A leucine on a helix of the target, a nuclear transport factor 2 family protein from Alteromonadaceae, sits where two helices of an 82-residue minibinder meet its surface. Beside it lie a polar loop and a set of strands rich in aromatic side chains. All structures and outcomes described here are model predictions, plausible but untested by experiment.

Target sequence: MLRKSLLFIFMVFATTAFAHGFKSPEAAIESYITAVKTGSGKHIEMAFAESASIQYYDEQGEYKVYSRDSFAKLVNSGNEWDANIEITSLRKTGNAANATVEFTWGSENQKGYVDYLNLIYDGKSWHISDKVAQFVPRK

Starting binder sequence: NDDEGLSDEEKAEKRDRKAKKAARQKELLAVVIKQRRHVATGDPSLKLDEDEYMMLDLALFNPEEFPDNPDIQAALAALRAQ

Here is the predicted structure of the unmutated complex.
């Protein structure tokens, strides 16, 4: 009787062990950070919601909006990027969160970028729902 | 045994990333050339799509990510001169 119950419990744990998803907004953001540091589009697809958008103004001042799939294809370069990337703020309320991620790079840290991220929990996983970004010139 | 510093899986992933990098640089060069032709001719069939524009934007924003590819550097310089 008890040994059959233990087998049942083990099967339940094995089933839940195959449940996939990020358990925190930080984990989703770390997938995004891994993606850009290693040139992995797969980690973008894991981190961003399918409907997510990426928005910024380019160097010519033109407004750009890109899909998750375009962003994943761009990032999927295999290029390693040696940038300092920090989550500088994060606030979670229930199933919603926002975060600021700051990038610095270059030999004198003269280049910078800031991401404002919104995140949502869909019942299985946290995902980045949109990214709004700004190039931050340094002195 | 120097070959045993990496697992077979790690060796395969390294080859895959190297192949992605080479393919990306070839693709980027084609995108820059297409943009140069579009600017020079005004031909609407040469207009970049969303993925091509995003790739071009990255290369223009951070060209030092391609220091070992003189063809890309020359093509970007020629595009900016137009």
């Amino acid at each position: 009787m008890l040994r059959k119950s233990l087998l049942f419990i083990f099967m339940v744990f094995a089933t839940t062990a195959f449940a996939h998803g990020f358990k925190s907004p930080e984990a989703a953001i770390e997938s995004y950070i891994t993606a850009v540091k290693t040139g992995s589009g797969k980690h973008i697809e894991m981190a961003f919601a399918e409907s997510a958008s990426i928005q910024y103004y380019d160097e010519q001042g033109e407004y750009k909006v890109y899909s998750r799939d375009s962003f994943a294809k761009l990032v999927n370069s295999g290029n390693e990027w040696d940038a300092n990337i920090e989550i500088t703020s994060l606030r979670k309320t229930g199933n919603a969160a926002n975060a600021t991620v700051e990038f610095t790079w270059g030999s004198e840290n003269q280049k910078g970028y800031v991401d404002y991220l919104n995140l949502i929990y869909d019942g299985k996983s946290w995902h980045i729902s949109d990214k709004v970004a700004q190039f931050v010139p340094r002195k | 045994n120097d070959d045993e510093g990496l697992s077979d899986e790690e060796k395969a992933e390294k080859r895959d990333r190297k192949a992605k990098k080479a393919a990306r640089q070839k693709e980027l060069l084609a995108v820059v050339i297409k943009q140069r032709r579009h600017v020079a001719t005004g031909d609407p069939s040469l207009k970049l799509d969303e993925d091509e524009y995003m790739m071009l934007d990255l290369a223009l924003f951070n060209p030092e990510e391609f220091p070992d590819n003189p063809d890309i550097q020359a093509a970007l310089a020629a595009l900016r001169a137009q």

That leucine is the target's Leu74. The binder's first helix presents basic side chains to it and to the target loop from Asn76 to Glu80, while the second helix runs past it toward the target's Tyr56, Tyr66 and Trp105. Each candidate makes substitutions in the best design so far and is ranked against that design.

The first candidate combines Met54 to Gln with Phe66 to Met and ranks far lower. In the binder's second helix, Met54 rests against the target's Tyr66, Ser70 and Leu74, whereas the loop residue Phe66 only grazes target Asn79. The variant cannot be placed reliably on the target. A polar amide on a largely hydrophobic patch is the likelier cause, although the two effects cannot be separated.

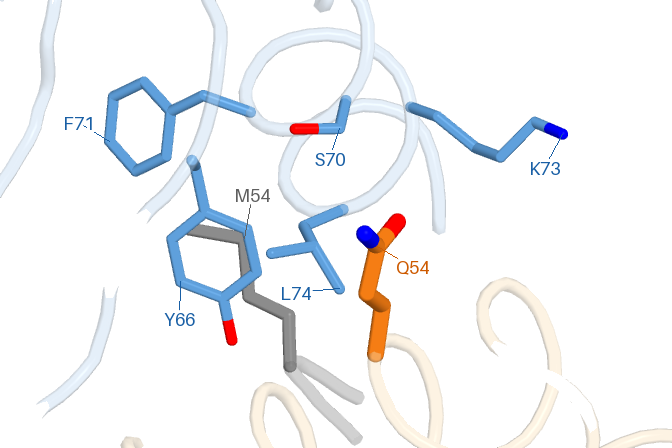
Met54 to Gln near target Tyr66, Ser70 and Leu74, with the old side chain gray, the new one orange and target residues blue. Each close-up shows one of several predicted models, with close polar atoms joined by dashes; the text goes by what most predictions agree on, which may be fewer bonds.

Lys20 to Glu, in the first helix, brings a large predicted loss. The lysine lies against target Asn76 and hydrogen bonds to it, and with glutamate the model finds no dependable arrangement. The shorter, negative side chain cannot donate that bond, which may explain the result.

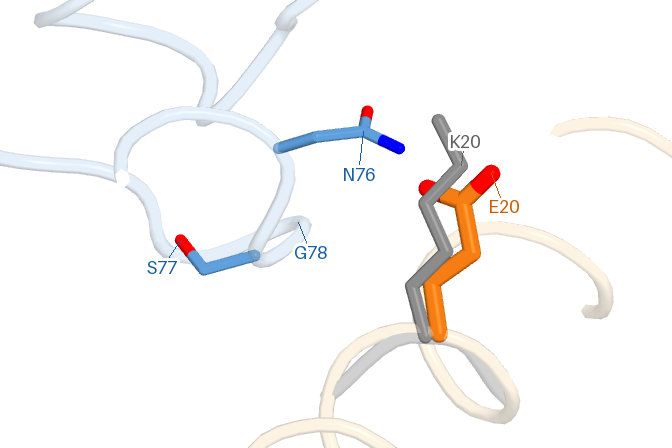
Lys20 to Glu, overlaid on the earlier pose, beside target Asn76, Ser77 and Gly78.

With Asp57 to Pro, the design ranks far lower. The aspartate hydrogen bonds to target Tyr56 from within the second helix, while the proline variant has no trustworthy pose. Proline lacks both the carboxylate and a backbone amide hydrogen, so it probably removes the bond and distorts the helix too.

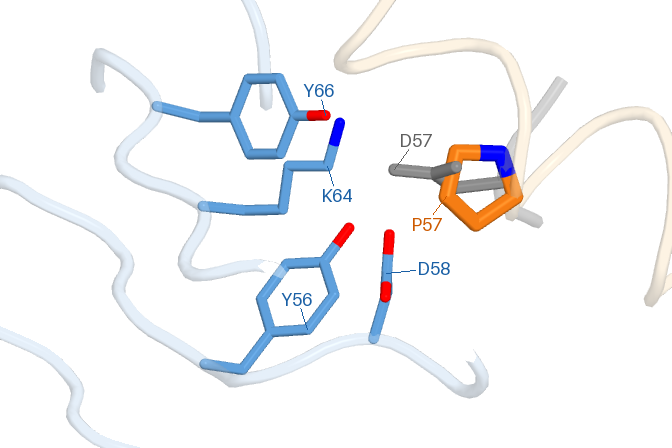
Asp57 to Pro, overlaid on the earlier pose, with target Tyr56, Asp58, Lys64 and Tyr66.

Glu50 to Asp leaves the ranking essentially unchanged and is not kept. The glutamate, in the second helix, leans on target Tyr66, while the shorter aspartate makes no consistent contact. That packing appears to contribute little in this design.

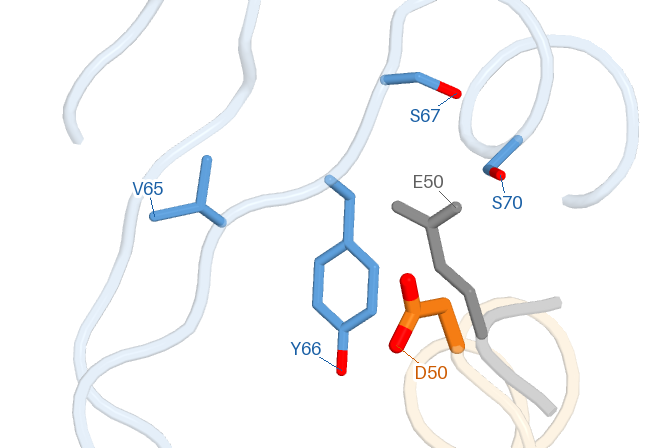
Glu50 to Asp near target Tyr66, Ser67 and Ser70.

A large predicted loss follows Met55 to Arg. This second-helix methionine only brushes target Leu74, yet the variant has no reliable placement, so direct contacts do not explain the result. Arginine might disturb the binder's own packing.

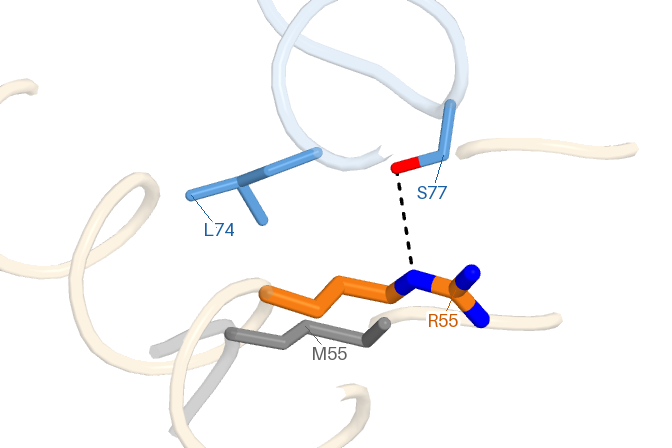
Met55 to Arg beside target Leu74 and Ser77.

Arg17 to Thr ranks lower. From the first helix, the arginine lies against target Gly78 and forms a salt bridge with target Glu80. Threonine is short and neutral, and losing the charge pair may be why the modelled complex becomes uncertain.

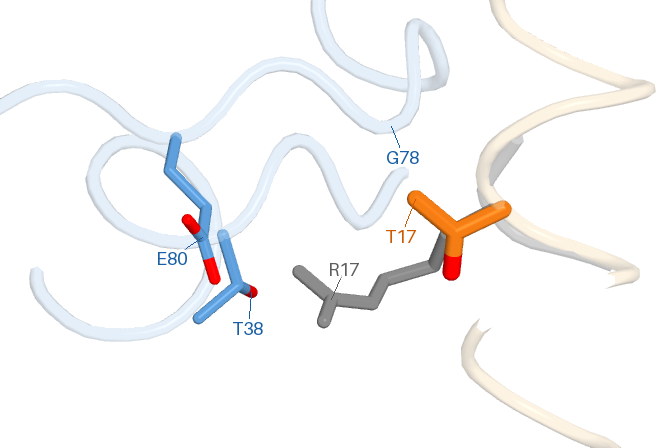
Arg17 to Thr, overlaid on the earlier pose, with target Thr38, Gly78 and Glu80.

Pairing Lys21 to Asn with Leu60 to Ala gives a large predicted loss. Lys21, in the first helix, shares a backbone-to-backbone hydrogen bond with target Ser77, and Leu60, in the second, scarcely reaches target Glu59. No convincing pose emerges for the variant. Asparagine could in principle keep the backbone bond, so the contacts give no clear cause, and neither substitution can be blamed alone.

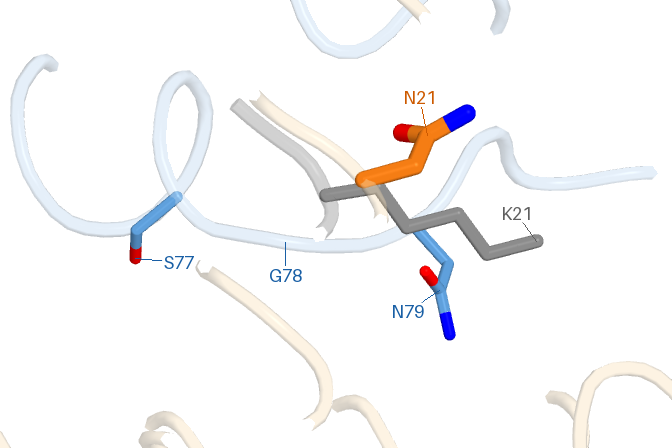
Lys21 to Asn next to target Ser77, Gly78 and Asn79.

The candidate carrying Arg24 to Val ranks far lower. This first-helix arginine hydrogen bonds to the target backbone at Lys73, Leu74 and Asn76 and lies across the target's Leu74 and Ser77. Its guanidinium probably suits the carbonyls exposed at the end of the target helix. Valine has neither the reach nor the donors, and the binder's position becomes uncertain.

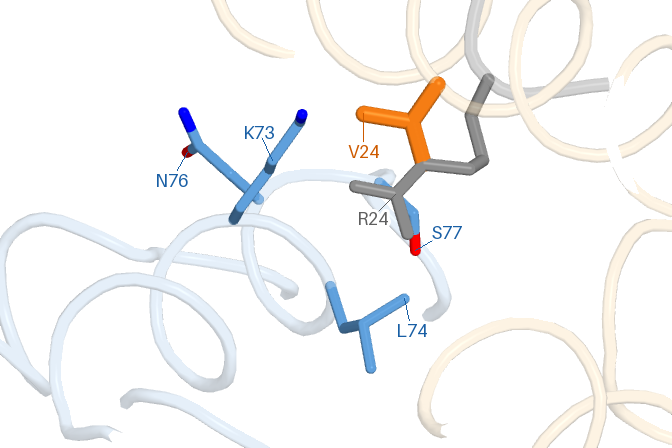
Arg24 to Val with target Lys73, Leu74, Asn76 and Ser77.

Lys21 to Trp produces a large predicted gain and becomes the best design so far. The backbone bond to target Ser77 persists, and the indole now lies against the target's Ser77 and Asn79. Binder Lys20 also gains contact with that serine. A broad ring plausibly covers this loop better than a flexible lysine does.

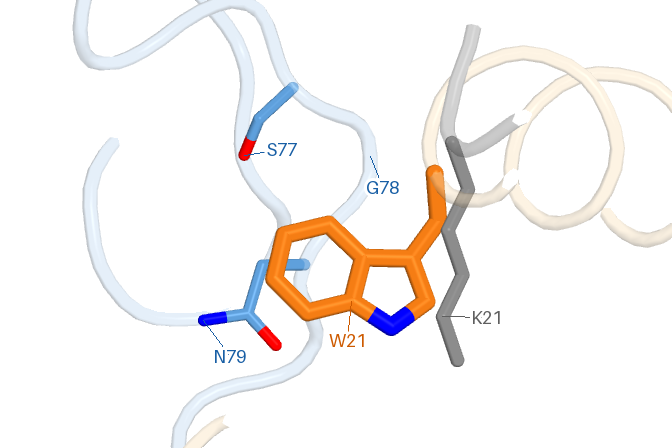
Lys21 to Trp beside target Ser77, Gly78 and Asn79.

On the Trp21 design, Glu50 to Asn together with Glu64 to Met ranks far lower. Glu50 here touches target Tyr66 and hydrogen bonds to target Ser70, whereas asparagine holds no lasting contact. Glu64, in a binder loop, has a hydrogen bond to target Trp105 and a salt bridge to target Lys111, which methionine trades for packing against target Trp81.

The binder also shifts. Its Asp57 and Phe61 reach the target's Lys64 and Gln60, respectively, but its Arg24 and Met54 lose their packing against target Leu74, and Met54 leaves target Phe71. These lost contacts may account for the drop, though neither substitution is tested alone.

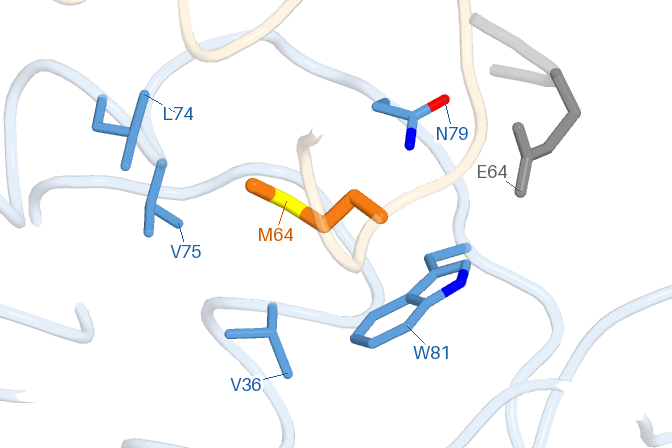
Glu64 to Met, with the old binder overlaid on the new pose, near target Leu74, Asn79 and Trp81.

Lys20 to Leu is a predicted loss. Leucine still touches the target's Asn76 and Ser77, but gives up the hydrogen bond to Asn76 and the contact with Gly78. New packing by binder Glu64 against target Lys111, and by binder Glu65 against target Trp81, apparently does not compensate.

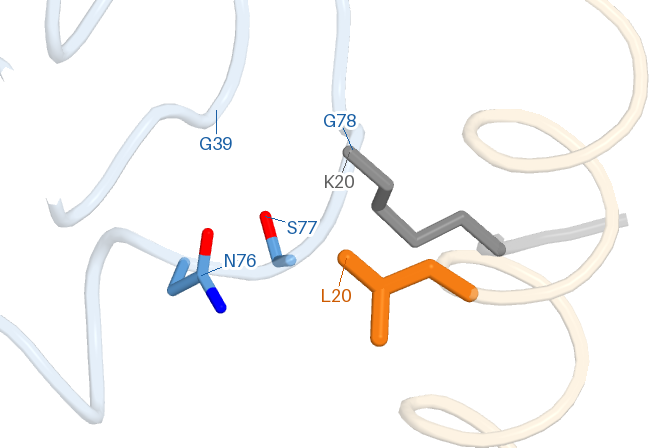
Lys20 to Leu with target Gly39, Asn76, Ser77 and Gly78.

Lys20 to Ser also ranks lower. Serine loses the bond to target Asn76 and only skims the target's Ser77 and Gly78. Taken with glutamate and leucine, it suggests that this position needs both length and a hydrogen-bond donor.

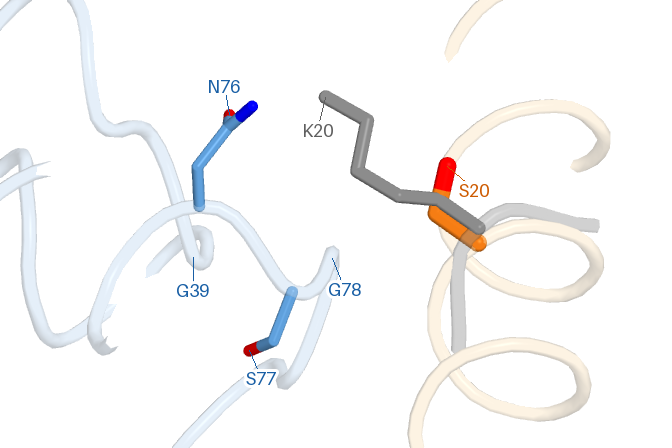
Lys20 to Ser near target Asn76, Ser77 and Gly78.

Lys20 to Arg combined with Phe61 to Leu ranks higher, and both are carried forward. Arginine keeps the hydrogen bond to target Asn76 and adds one to the backbone of target Gly39. In the second helix, leucine retains the phenylalanine's packing against the target's Trp105, Tyr113 and Phe135, and its backbone bonds to target Lys111. Binder Glu50 loses its bond to target Ser70. The added bonds may outweigh that loss, but the gain can be assigned only to the pair.

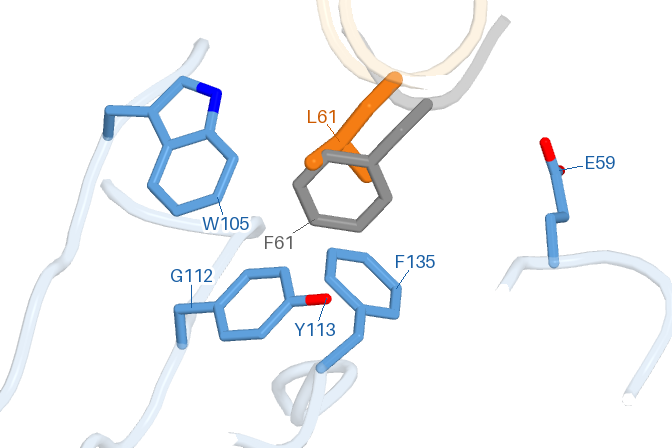
Phe61 to Leu among target Glu59, Trp105, Tyr113 and Phe135.

Asp51 to Asn makes no appreciable difference to the ranking, so aspartate stays. From the second helix it forms a hydrogen bond with target Ser70 and a salt bridge with target Lys73, both of which fade to marginal contacts with asparagine. Competition from water may make these interactions worth little.

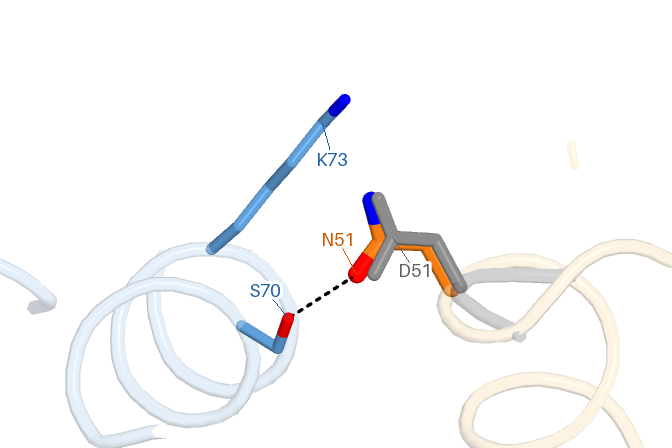
Asp51 to Asn beside target Ser70 and Lys73.

A predicted loss accompanies Trp21 to His. Histidine preserves the backbone bond to target Ser77 and the packing against target Asn79, but no longer lies over the serine. Binder Glu65 also goes from hydrogen bonding with that asparagine to simply touching it. The smaller ring probably covers too little of the loop.

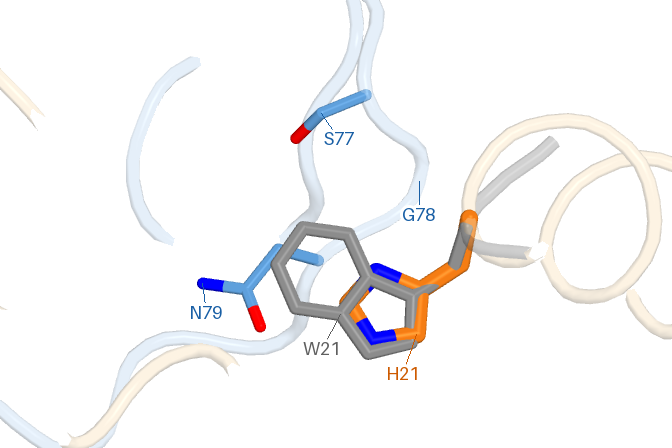
Trp21 to His with target Ser77, Gly78 and Asn79.

Leu58 to Phe yields a predicted gain and is retained. The second-helix leucine contacts only target Leu74, whereas phenylalanine also reaches target Trp81, probably filling the hydrophobic space between them. Elsewhere, binder Glu50 gains hydrogen bonds to the target's Ser67 and Ser70, while binder Asn62 loses its bond and packing with target Trp105.

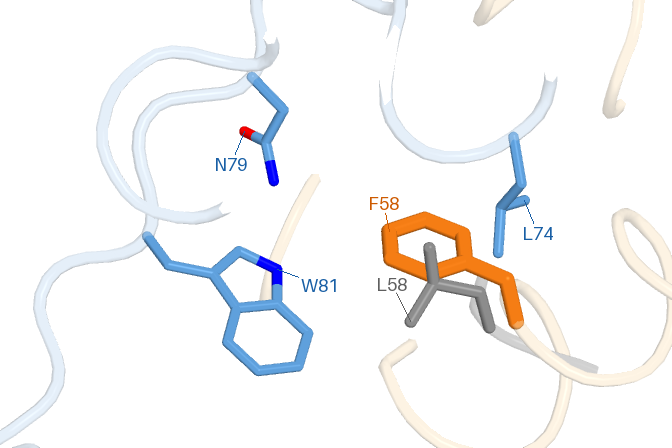
Leu58 to Phe near target Leu74, Asn79 and Trp81.

The best design overall carries Lys20 to Arg, Lys21 to Trp, Leu58 to Phe and Phe61 to Leu. It ranks far higher than the start, and its interface is modelled with confidence.

Final binder sequence: NDDEGLSDEEKAEKRDRKARWAARQKELLAVVIKQRRHVATGDPSLKLDEDEYMMLDFALLNPEEFPDNPDIQAALAALRAQ

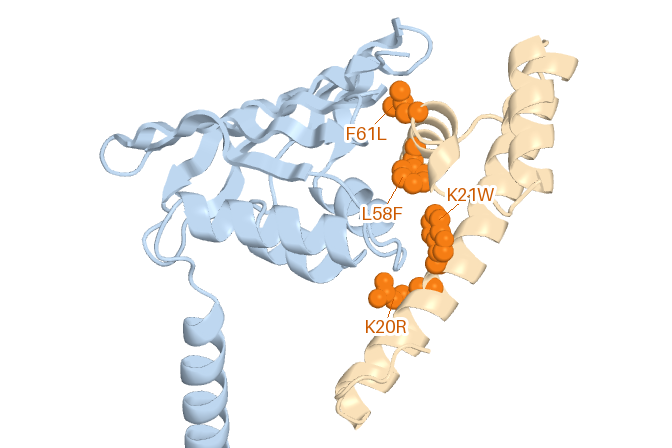
The whole final complex, with the target pale blue, the binder pale orange and side chains that differ from the start as orange spheres.

Along the binder's first helix, the predictions favor long, positively charged donors and one broad aromatic ring. Arg17 pairs with target Glu80, Arg20 reaches target Asn76 and Gly39, Arg24 bonds to the target backbone at Lys73 and Leu74, and Trp21 covers target Ser77 and Asn79. Along the second helix they favor hydrophobic side chains: Met54 against target Tyr66, Phe71 and Leu74, Phe58 spanning target Leu74 and Trp81, and Leu61 beside target Phe135. Acidic binder residues border this patch, with Asp57 bonding to target Tyr56, Tyr66 and Lys64, and Glu64 pairing with target Lys111.

Conservative single substitutions at binder positions 50 and 51 are tolerated in the designs where they are tried. The predictions disfavor short side chains at 17, 20 and 24, a negative charge at 20, a smaller ring at 21, arginine at 55 and proline at 57. Paired substitutions also argue, less directly, against a polar residue at 54 and against removing the charges at 50 and 64 together.